# Nanobody mutations at the surface of ClpS

The target is the ATP-dependent Clp protease adaptor ClpS from a Phycisphaerales bacterium.

Target sequence: MPQDNESMPIDPPSFEESNETATATPELVEPIMDRLPPYAVLLHNDEVTDMLDVIETITDVTPLNRHRAVEVMLEAHMQGVSLVLTTHRELAELYMEQFESKGLTVTIEPAR

Starting nanobody, numbered sequentially rather than by an antibody scheme: EVQLVESGGGLVQAGGSLRLSCVASGITLRYNLLAWYRQPPGNERDWVATILEDVSYYADSVKGRFTVSRDNAKNTLYLQMNSLEPEDTATYYCWDRKRKIWGQGTLVTVSS

Modelled complex:
């Protein structure tokens, strides 16, 4: 029997400890913001959309080549979810919107 | 009529190798997700390996020992099994996701 519902939960990365080593000179400098955290773009399994259409969407929306797109799609199919790529929040949000406009389910979450 | 027919099973000593074949008729295997599953005696069918185009994905228990491949000209899916262990004893099935069809299976017995 094929495994349609591979049970592979992926916990989002969470850091309870935000040890910001900030040394501030309060009068002279606006705070230098830490780099914004990267965001993971996660593709979820889709049993409705044809697999070849999913692969084509990945290559159309992202800079991934076809080999990587096949890997991502196959991992999502087999494990329920796959990391498409990691980028800064604004671009990750754009990817999520682009995937959703094509009928695919994508979520984003902080990486690390 | 769409059929998948496995062959190449047999009795082999631990540490040995076998290559299984799955010949498809009535369908073209190009661009289809194809998989190998196995059913050990008295157990449920377990996933072994999946291939789509040139990308393969393996169960942890067989990674590094088994290789799935496809010959589109012969419309045949292969499973090369190396370093066989008694725990690999099972009936092996090929599966085509697009048509959701199984072959009839080929028995592999690995003796100590």
């Amino acid at each position: 029997m094929p495994q349609d519902n591979e049970s592979m939960p992926i916990d989002p990365p969470s850091f309870e400890e935000s040890n910001e080593t900030a040394t501030a000179t309060p009068e002279l400098v606006e705070p230098i913001m830490d780099r914004l955290p990267p965001y993971a773009v996660l593709l979820h399994n889709d049993e409705v959309t044809d697999m070849l259409d999913v692969i084509e969407t990945i290559t159309d929306v992202t800079p991934l080549n076809r080999h990587r797109a096949v890997e991502v799609m196959l991992e999502a199919h087999m494990q329920g979810v796959s990391l498409v790529l990691t980028t800064h929040r604004e671009l990750a949000e754009l990817y999520m919107e682009q995937f959703e406009s094509k009928g695919l389910t994508v979520t984003i979450e902080p990486a690390r | 009529e769409v059929q998948l027919v496995e062959s190449g099973g047999g009795l082999v000593q631990a540490g040995g190798s076998l290559r299984l074949s799955c010949v498809a008729s009535g369908i073209t295997l190009r661009y289809n997700l194809l998989a190998w599953y196995r059913q050990p005696p008295g157990n449920e069918r377990d996933w072994v390996a999946t291939i789509l185009e040139d990308v393969s994905y393996y169960a942890d228990s067989v990674k590094g020992r088994f290789t799935v491949s496809r010959d589109n000209a012969k419309n045949t899916l292969y499973l090369q099994m190396n370093s066989l262990e008694p725990e690999d004893t099972a009936t092996y099935y090929c599966w085509d996701r697009k048509r959701k069809i199984w072959g009839q299976g080929t028995l592999v017995t690995v003796s100590s």

All structures and outcomes here are computational predictions, based on how a model rates the interface rather than on measurement.

## 1. Positions 56 and 57

We begin in the binder's CDR2, changing serine 56 to threonine and tyrosine 57 to arginine. By the model, this mutant is more likely to bind, and it becomes the parent.

Tyr57 lay against the target's Met78 and Gln79, hydrogen-bonding to the latter. Arg57 rests on Leu74 and Met78 instead, plausibly using its long hydrocarbon stem. Position 56 makes no lasting contact either way. The nanobody also repositions, taking its Thr50 off Met78, so we cannot credit one mutation.

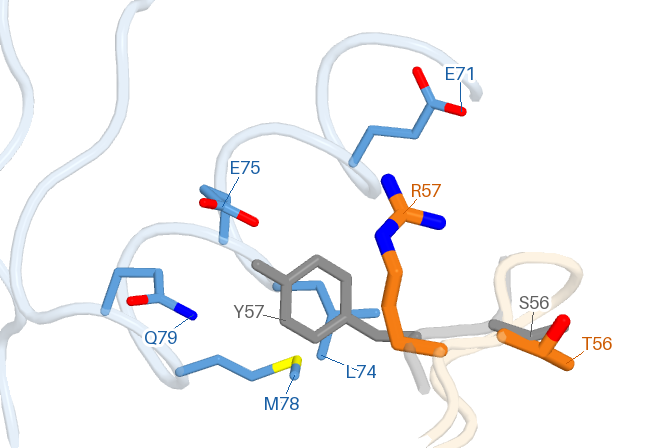
Tyrosine 57 to arginine and serine 56 to threonine, with old side chains gray, new ones orange, and target residues including Leu74, Met78 and Gln79 blue. These views use one predicted model apiece and draw its polar contacts as dashes; the text goes by what most predictions agree on, which may be fewer bonds.

## 2. Positions 50 and 97

Next come threonine 50 to isoleucine in CDR2 and arginine 97 to phenylalanine in CDR3. The predicted chance of binding drops sharply, so we keep the parent.

Thr50 only grazed the target's Leu74, while Arg97 formed a salt bridge with Glu47, touched Met51 and hydrogen-bonded to His77. Phenylalanine can make neither polar interaction, but with no reliable placement for the mutant, the cause stays uncertain.

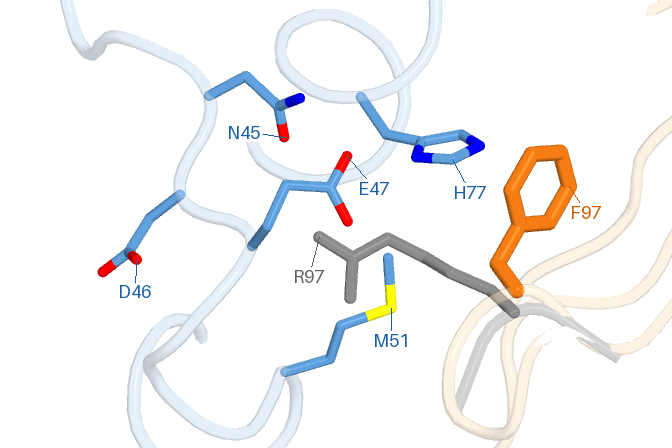
Arginine 97 to phenylalanine, overlaid on the parent's pose near target Glu47, Met51 and His77.

## 3. Positions 54 and 100

Now take aspartate 54 to arginine in CDR2 and lysine 100 to glutamine in CDR3. The model finds this mutant far less likely to bind.

Asp54 hydrogen-bonded to the target's His67, and Lys100 paired with Glu47. Neither replacement holds a contact, and the nanobody shifts. Losing polar anchors on two loops probably explains the drop.

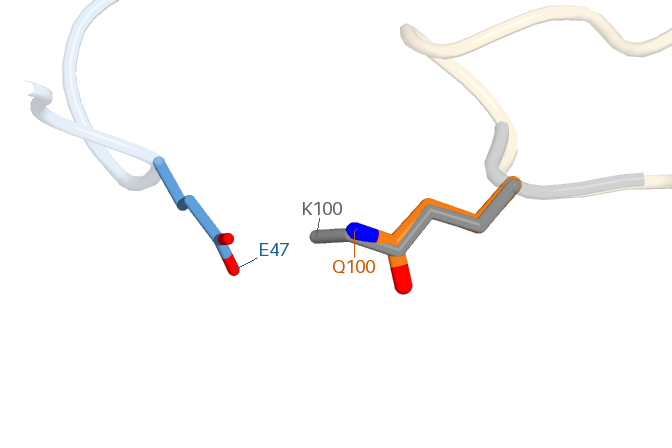
Lysine 100 to glutamine, shown with target Glu47.

## 4. Positions 52 and 53

Within CDR2, we change leucine 52 to tryptophan and glutamate 53 to valine. Binding becomes much less likely, by the model, which cannot settle on a placement.

The binder's Leu52 sat against the target's Met51, Val70 and Leu74, a greasy patch where tryptophan may be too bulky. Glu53 touched Val70 and formed a salt bridge with Arg66, which valine cannot replace.

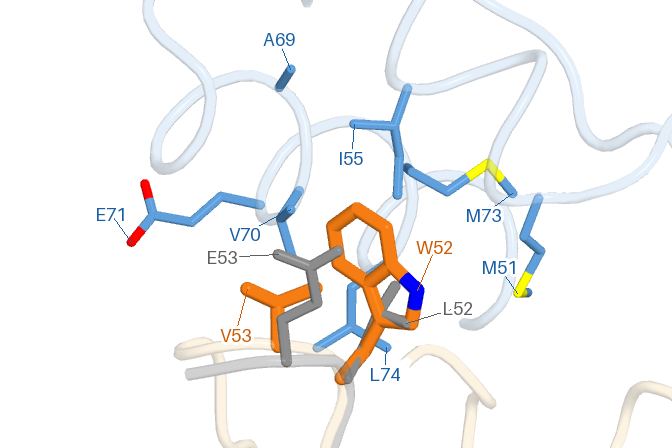
Leucine 52 to tryptophan and glutamate 53 to valine, overlaid on the parent's pose near target Met51, Val70 and Leu74.

## 5. Positions 30, 97 and 99

This mutant combines arginine 30 to lysine in CDR1 with arginine 97 to glutamine and arginine 99 to tyrosine in CDR3. Its predicted likelihood of binding rises, making it our new parent.

Gln97 stays on the target's Met51 but gives up arginine's interactions with Glu47 and His77. Positions 30 and 99 have no regular partners before or after. The contacts do not explain the gain, though the Arg97 salt bridge appears dispensable.

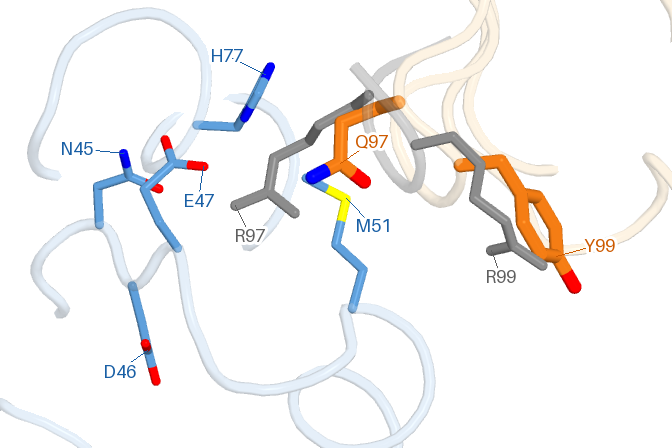
Arginine 97 to glutamine and arginine 99 to tyrosine, with target Glu47, Met51 and His77.

## 6. Positions 31 and 97

What about tyrosine 31 to aspartate in CDR1, with glutamine 97 back to arginine? The model rates binding far less likely.

Arg97 recovers the target's Glu47 and His77, and Asp31 still touches the target's Leu52, although a charge is a poor partner for leucine. Meanwhile, the binder's Leu52 loses Met73 and Leu74, and Arg57 loses Leu74. That lost packing may outweigh the restored salt bridge.

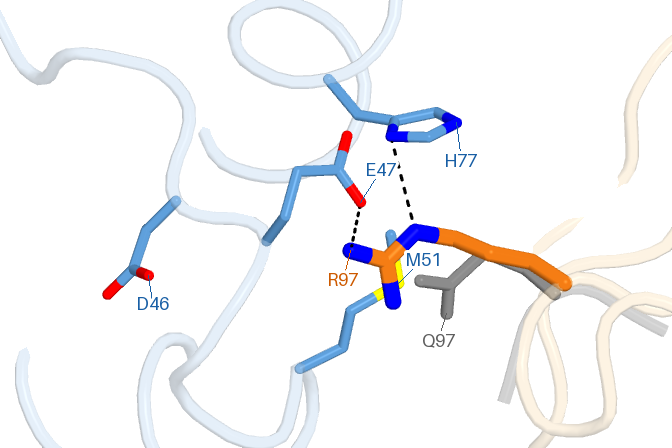
Glutamine 97 to arginine, with target Glu47, Met51 and His77.

## 7. Positions 31, 52 and 57

Here tyrosine 31 to aspartate accompanies leucine 52 to methionine and arginine 57 to asparagine. Predicted prospects for binding fall steeply, and no dependable complex emerges.

All three original residues met hydrophobic target side chains: Tyr31 at Leu52, the binder's Leu52 at Val70, Met73 and Leu74, and Arg57 at Leu74 and Met78. Short, polar aspartate and asparagine probably cover such surfaces poorly; methionine's share is unknown.

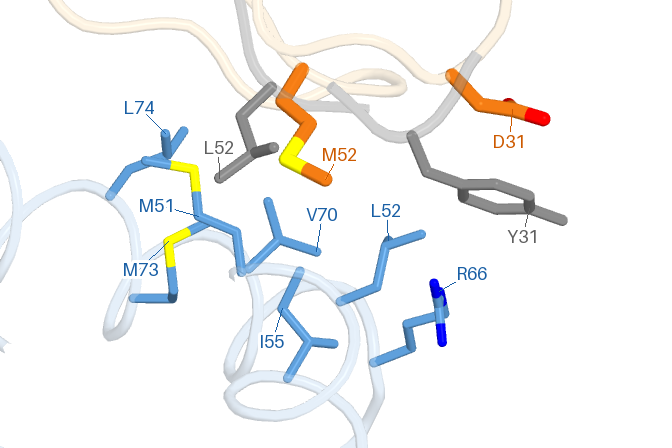
Leucine 52 to methionine and tyrosine 31 to aspartate, with target Leu52, Val70, Met73 and Leu74.

## 8. Positions 52 and 53

We pair leucine 52 to tryptophan with glutamate 53 to methionine. This mutant is much less likely to bind, the model says, and its position is unresolved.

Methionine is about as long as glutamate but has no charge for the target's Arg66. Tryptophan may again crowd the patch around Val70. Either could be responsible.

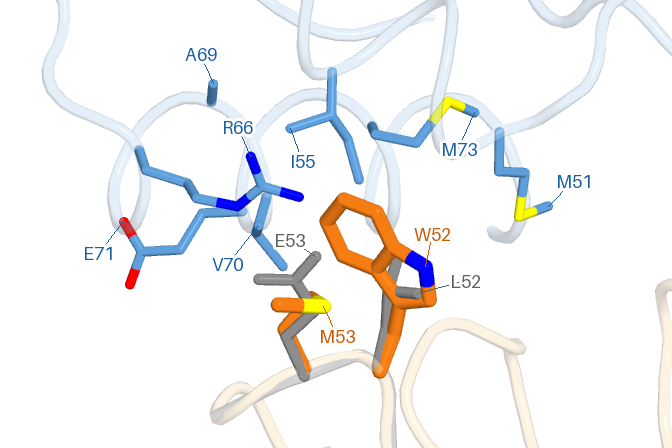
Leucine 52 to tryptophan and glutamate 53 to methionine, overlaid on the parent's pose near target Arg66, Val70 and Met73.

## 9. Positions 53 and 57

Two CDR2 mutations preserve charge: glutamate 53 to aspartate and arginine 57 to lysine. By the model, binding is far less likely, with no trustworthy arrangement.

Shorter aspartate may struggle to reach the target's Arg66 while covering Val70. Lysine lacks arginine's flat end group, which may help it lie over Leu74 and Met78. Charge alone seems insufficient for at least one position.

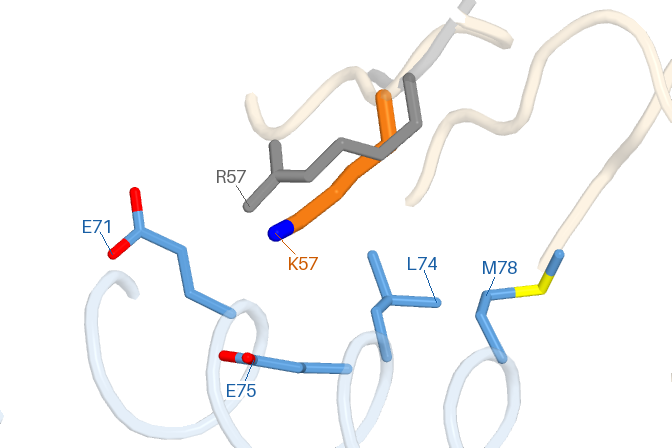
Arginine 57 to lysine, with target Glu71, Leu74 and Met78.

## 10. Positions 29 and 97

We turn to leucine 29 to isoleucine in CDR1 and glutamine 97 to glutamate in CDR3. The modelled chance of binding improves, and we carry both forward.

Position 29 makes no sustained target contact either way. Glu97 keeps the target's Met51 and adds His77, despite sitting near the similarly charged Glu47. The added packing may compensate for repulsion, but we cannot separate the mutations.

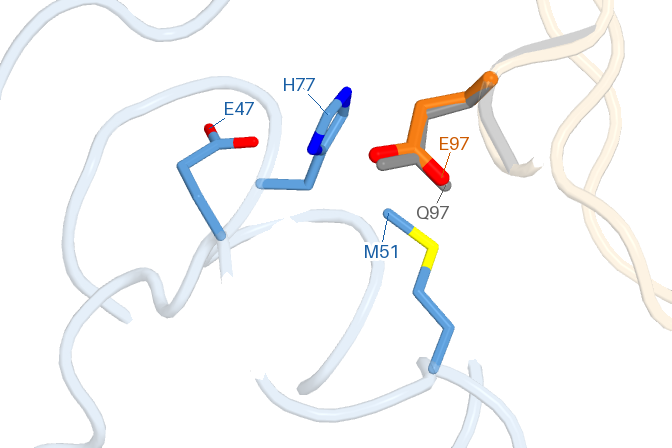
Glutamine 97 to glutamate, with the parent overlaid on the new pose near target Glu47, Met51 and His77.

## 11. Positions 31 and 50

Consider tyrosine 31 to phenylalanine with threonine 50 to leucine. The model makes this mutant far less likely to bind.

Phe31 keeps the target's Leu52. Where Thr50 brushed Met1 and Leu74, Leu50 presses on Leu74 and Met78. Elsewhere, the binder's Leu33 loses His77, its Leu52 loses Met73, and Arg57 trades Leu74 for a salt bridge with Glu71. Extra bulk at position 50 may displace its neighbors.

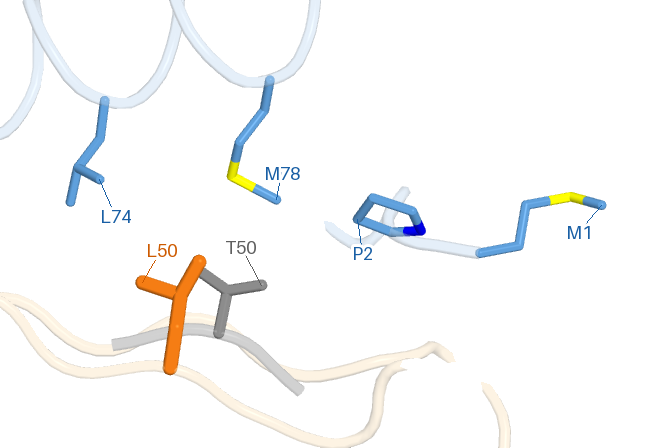
Threonine 50 to leucine, with target Met1, Leu74 and Met78.

## 12. Positions 50 and 95

Now we try threonine 50 to methionine, plus tryptophan 95 to leucine in CDR3. Binding is less likely in the prediction.

Met50 reaches the target's Leu74, His77 and Met78, and Glu53 adds packing against Arg66. However, the binder's Leu52 loses Met73 and Leu74, and Glu97 loses Met51. This looks like crowding again, although position 95, without steady target contacts, could affect the nanobody's own structure.

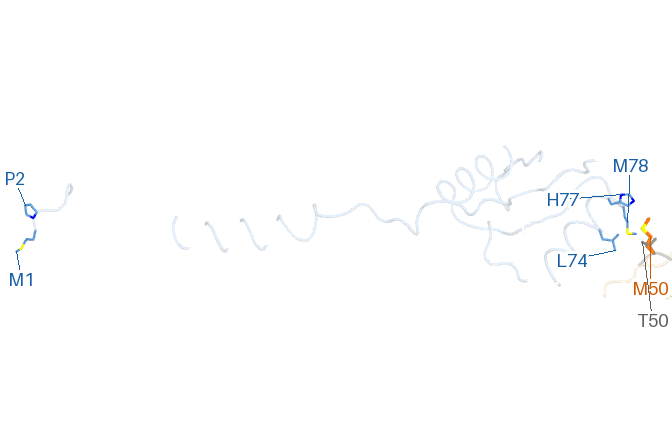
Threonine 50 to methionine, with target Leu74, His77 and Met78.

## 13. Positions 31, 53 and 55

This mutant carries tyrosine 31 to phenylalanine, glutamate 53 to valine and valine 55 to serine. Its computed likelihood of binding plunges, leaving no credible placement.

Phenylalanine keeps the ring that met the target's Leu52. In CDR2, though, valine cannot pair with Arg66, and serine offers little of the nonpolar surface that Val55 laid against Val70, Glu71 and Leu74. Those losses are plausible causes.

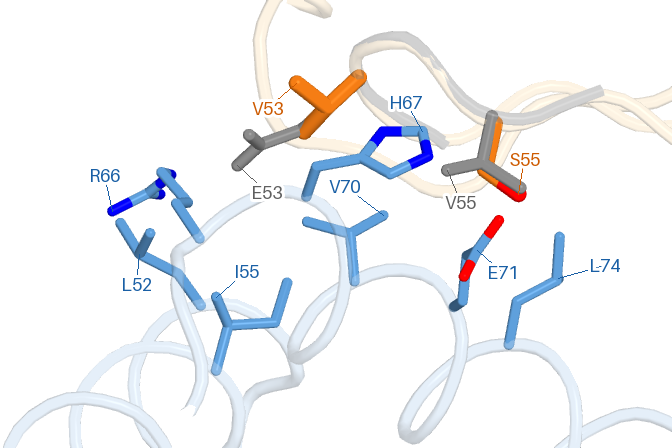
Valine 55 to serine and glutamate 53 to valine, overlaid on the parent's pose near target Arg66, Val70 and Leu74.

## 14. Positions 31, 50 and 52

Next are tyrosine 31 to tryptophan, threonine 50 to isoleucine and leucine 52 to valine. The model judges binding much less likely.

Trp31 only skims the target's Leu52. Ile50 engages Leu74 and Met78, but Val52 retains just Val70, suggesting it is too short. As the nanobody moves, Val55 loses Leu74 and Lys98 loses its salt bridge to Asp50, while Arg57 gains one to Glu71.

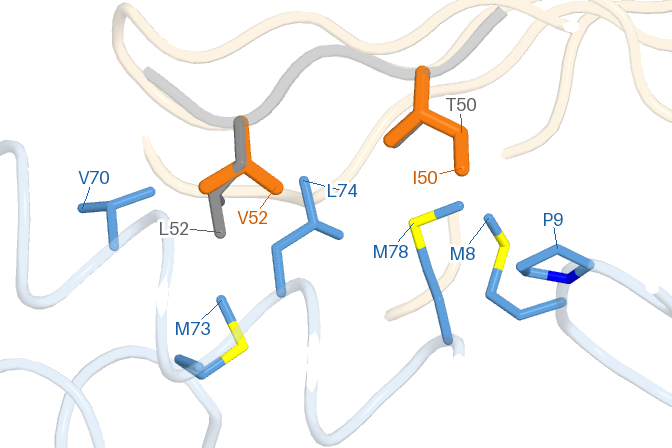
Leucine 52 to valine and threonine 50 to isoleucine, with the parent overlaid on the new pose near target Val70, Met73, Leu74 and Met78.

## 15. Positions 97 and 99

In CDR3, we change glutamate 97 to aspartate and tyrosine 99 to asparagine. By the model, binding is about as likely as before, and the parent stays.

Asp97 makes only glancing contact with the target's Met51 and His77, but no longer sits close to Glu47. Reduced repulsion may offset reduced packing. The binder's Leu52 also loses Met73, while position 99 still has no steady partner.

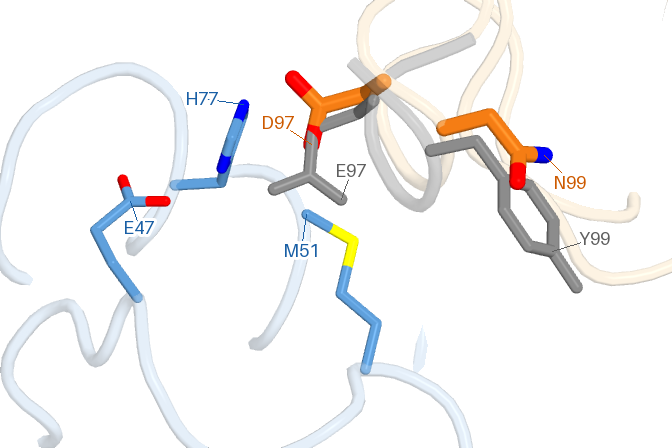
Glutamate 97 to aspartate and tyrosine 99 to asparagine, with target Glu47, Met51 and His77.

## 16. Positions 52 and 97

Take leucine 52 to isoleucine with glutamate 97 to tyrosine. The predicted odds of binding are far lower.

Ile52, like valine, keeps only the target's Val70, so branching near the backbone may fit poorly. Tyr97 touches His77 but not Met51. The nanobody shifts, pulling Glu53 off Val70 and both Val55 and Arg57 off Leu74; Arg57 pairs with Glu71 instead.

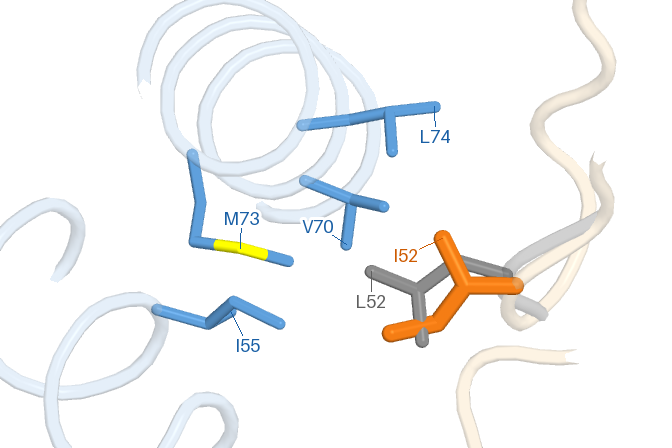
Leucine 52 to isoleucine, with the parent overlaid on the new pose near target Val70, Met73 and Leu74.

## 17. Positions 33, 35 and 53

Here leucine 33 to arginine and alanine 35 to proline, both in CDR1, join glutamate 53 to isoleucine. The model considers binding far less likely and cannot place the mutant reliably.

Arginine puts a charge where Leu33 nestled against the target's Met51 and His77. Isoleucine cannot form the Arg66 salt bridge. Ala35 had no stable target contact, but proline could distort the binder's backbone. Any of these might contribute.

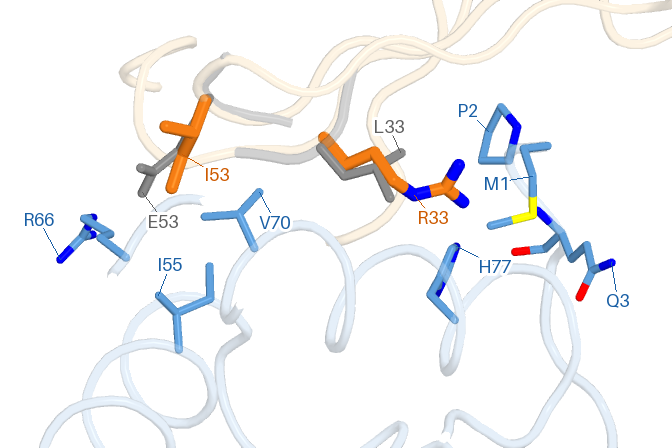
Leucine 33 to arginine and glutamate 53 to isoleucine, overlaid on the parent's pose near target Arg66, Val70 and His77.

## 18. Positions 97 and 98

We return to CDR3 for glutamate 97 to proline and lysine 98 to arginine. This mutant is much less likely to bind, according to the model.

Arg98 preserves the salt bridge to the target's Asp50, while Pro97 keeps His77 but loses Met51. The binder's Thr50 settles against Leu74 as Arg57 leaves it for Glu71. Proline's rigidity may reshape the loop, though its effect is not isolated.

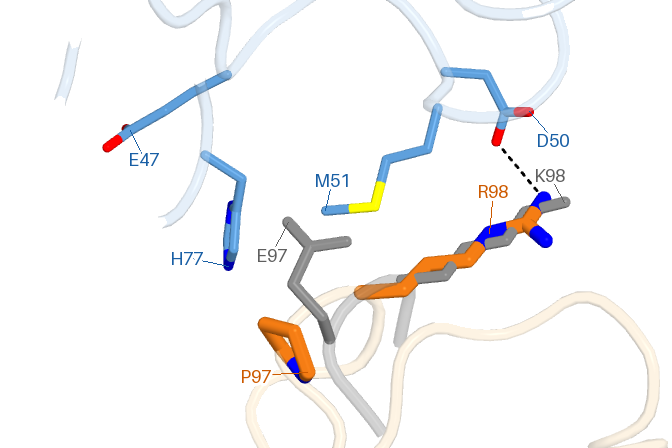
Glutamate 97 to proline and lysine 98 to arginine, with target Asp50, Met51 and His77.

## 19. Positions 50 and 57

Now we combine threonine 50 to glutamate with arginine 57 back to tyrosine. The modelled likelihood of binding falls a long way.

Tyr57 covers the target's Leu74 and Met78, as arginine did, while Glu50 brings a charge against nonpolar Met78. The binder's Leu33 and Glu97 both lose His77, and its Leu52 loses Met73. A larger residue at position 50 may again be disturbing the fit.

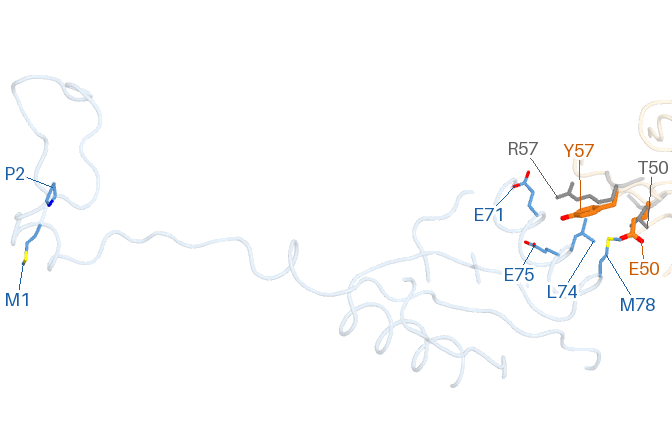
Arginine 57 to tyrosine and threonine 50 to glutamate, with target Leu74 and Met78.

## What the predictions favor

Our best design is mutant 10, which the model places confidently and finds far more likely to bind than the start. It carries Ile29, Lys30, Thr56, Arg57, Glu97 and Tyr99.

Final sequence: EVQLVESGGGLVQAGGSLRLSCVASGITIKYNLLAWYRQPPGNERDWVATILEDVTRYADSVKGRFTVSRDNAKNTLYLQMNSLEPEDTATYYCWDEKYKIWGQGTLVTVSS

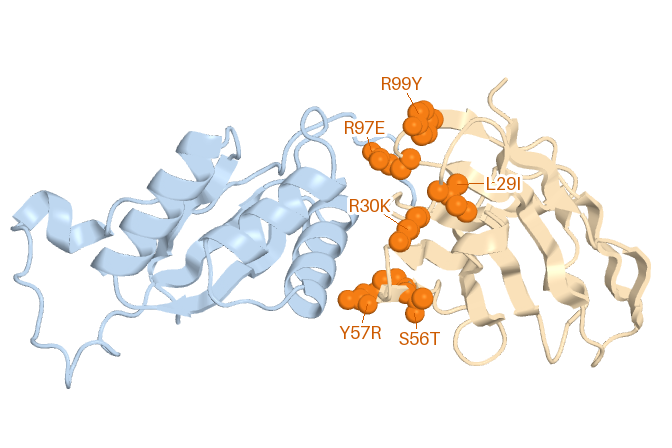
The final complex, with the target pale blue, the binder pale orange and side chains that differ from the start as orange spheres.

The predictions favor close packing on the target's helical face. In CDR2, they favor leucine at 52 for Val70, Met73 and Leu74, valine at 55 beside it, and arginine at 57 across Leu74 and Met78. In CDR1, Tyr31 covers the target's Leu52, and Leu33 meets Met51 and His77. From the framework, Trp47 rests on Met1 and Met78, and Tyr37 hydrogen-bonds to Met1's backbone.

Polar anchors complete the interface: the binder's Glu53 with Arg66, Asp54 with His67, and Lys98 with Asp50. At binder position 97, glutamate and aspartate fare similarly, despite the target's nearby Glu47.

Since mutations always came in combination, the warnings are inferences. The predictions discourage enlarging the binder's Thr50, replacing its Leu52 or Glu53, and putting an aromatic residue or proline at 97. Above all, they favor preserving the existing hydrophobic packing over trading it for another salt bridge.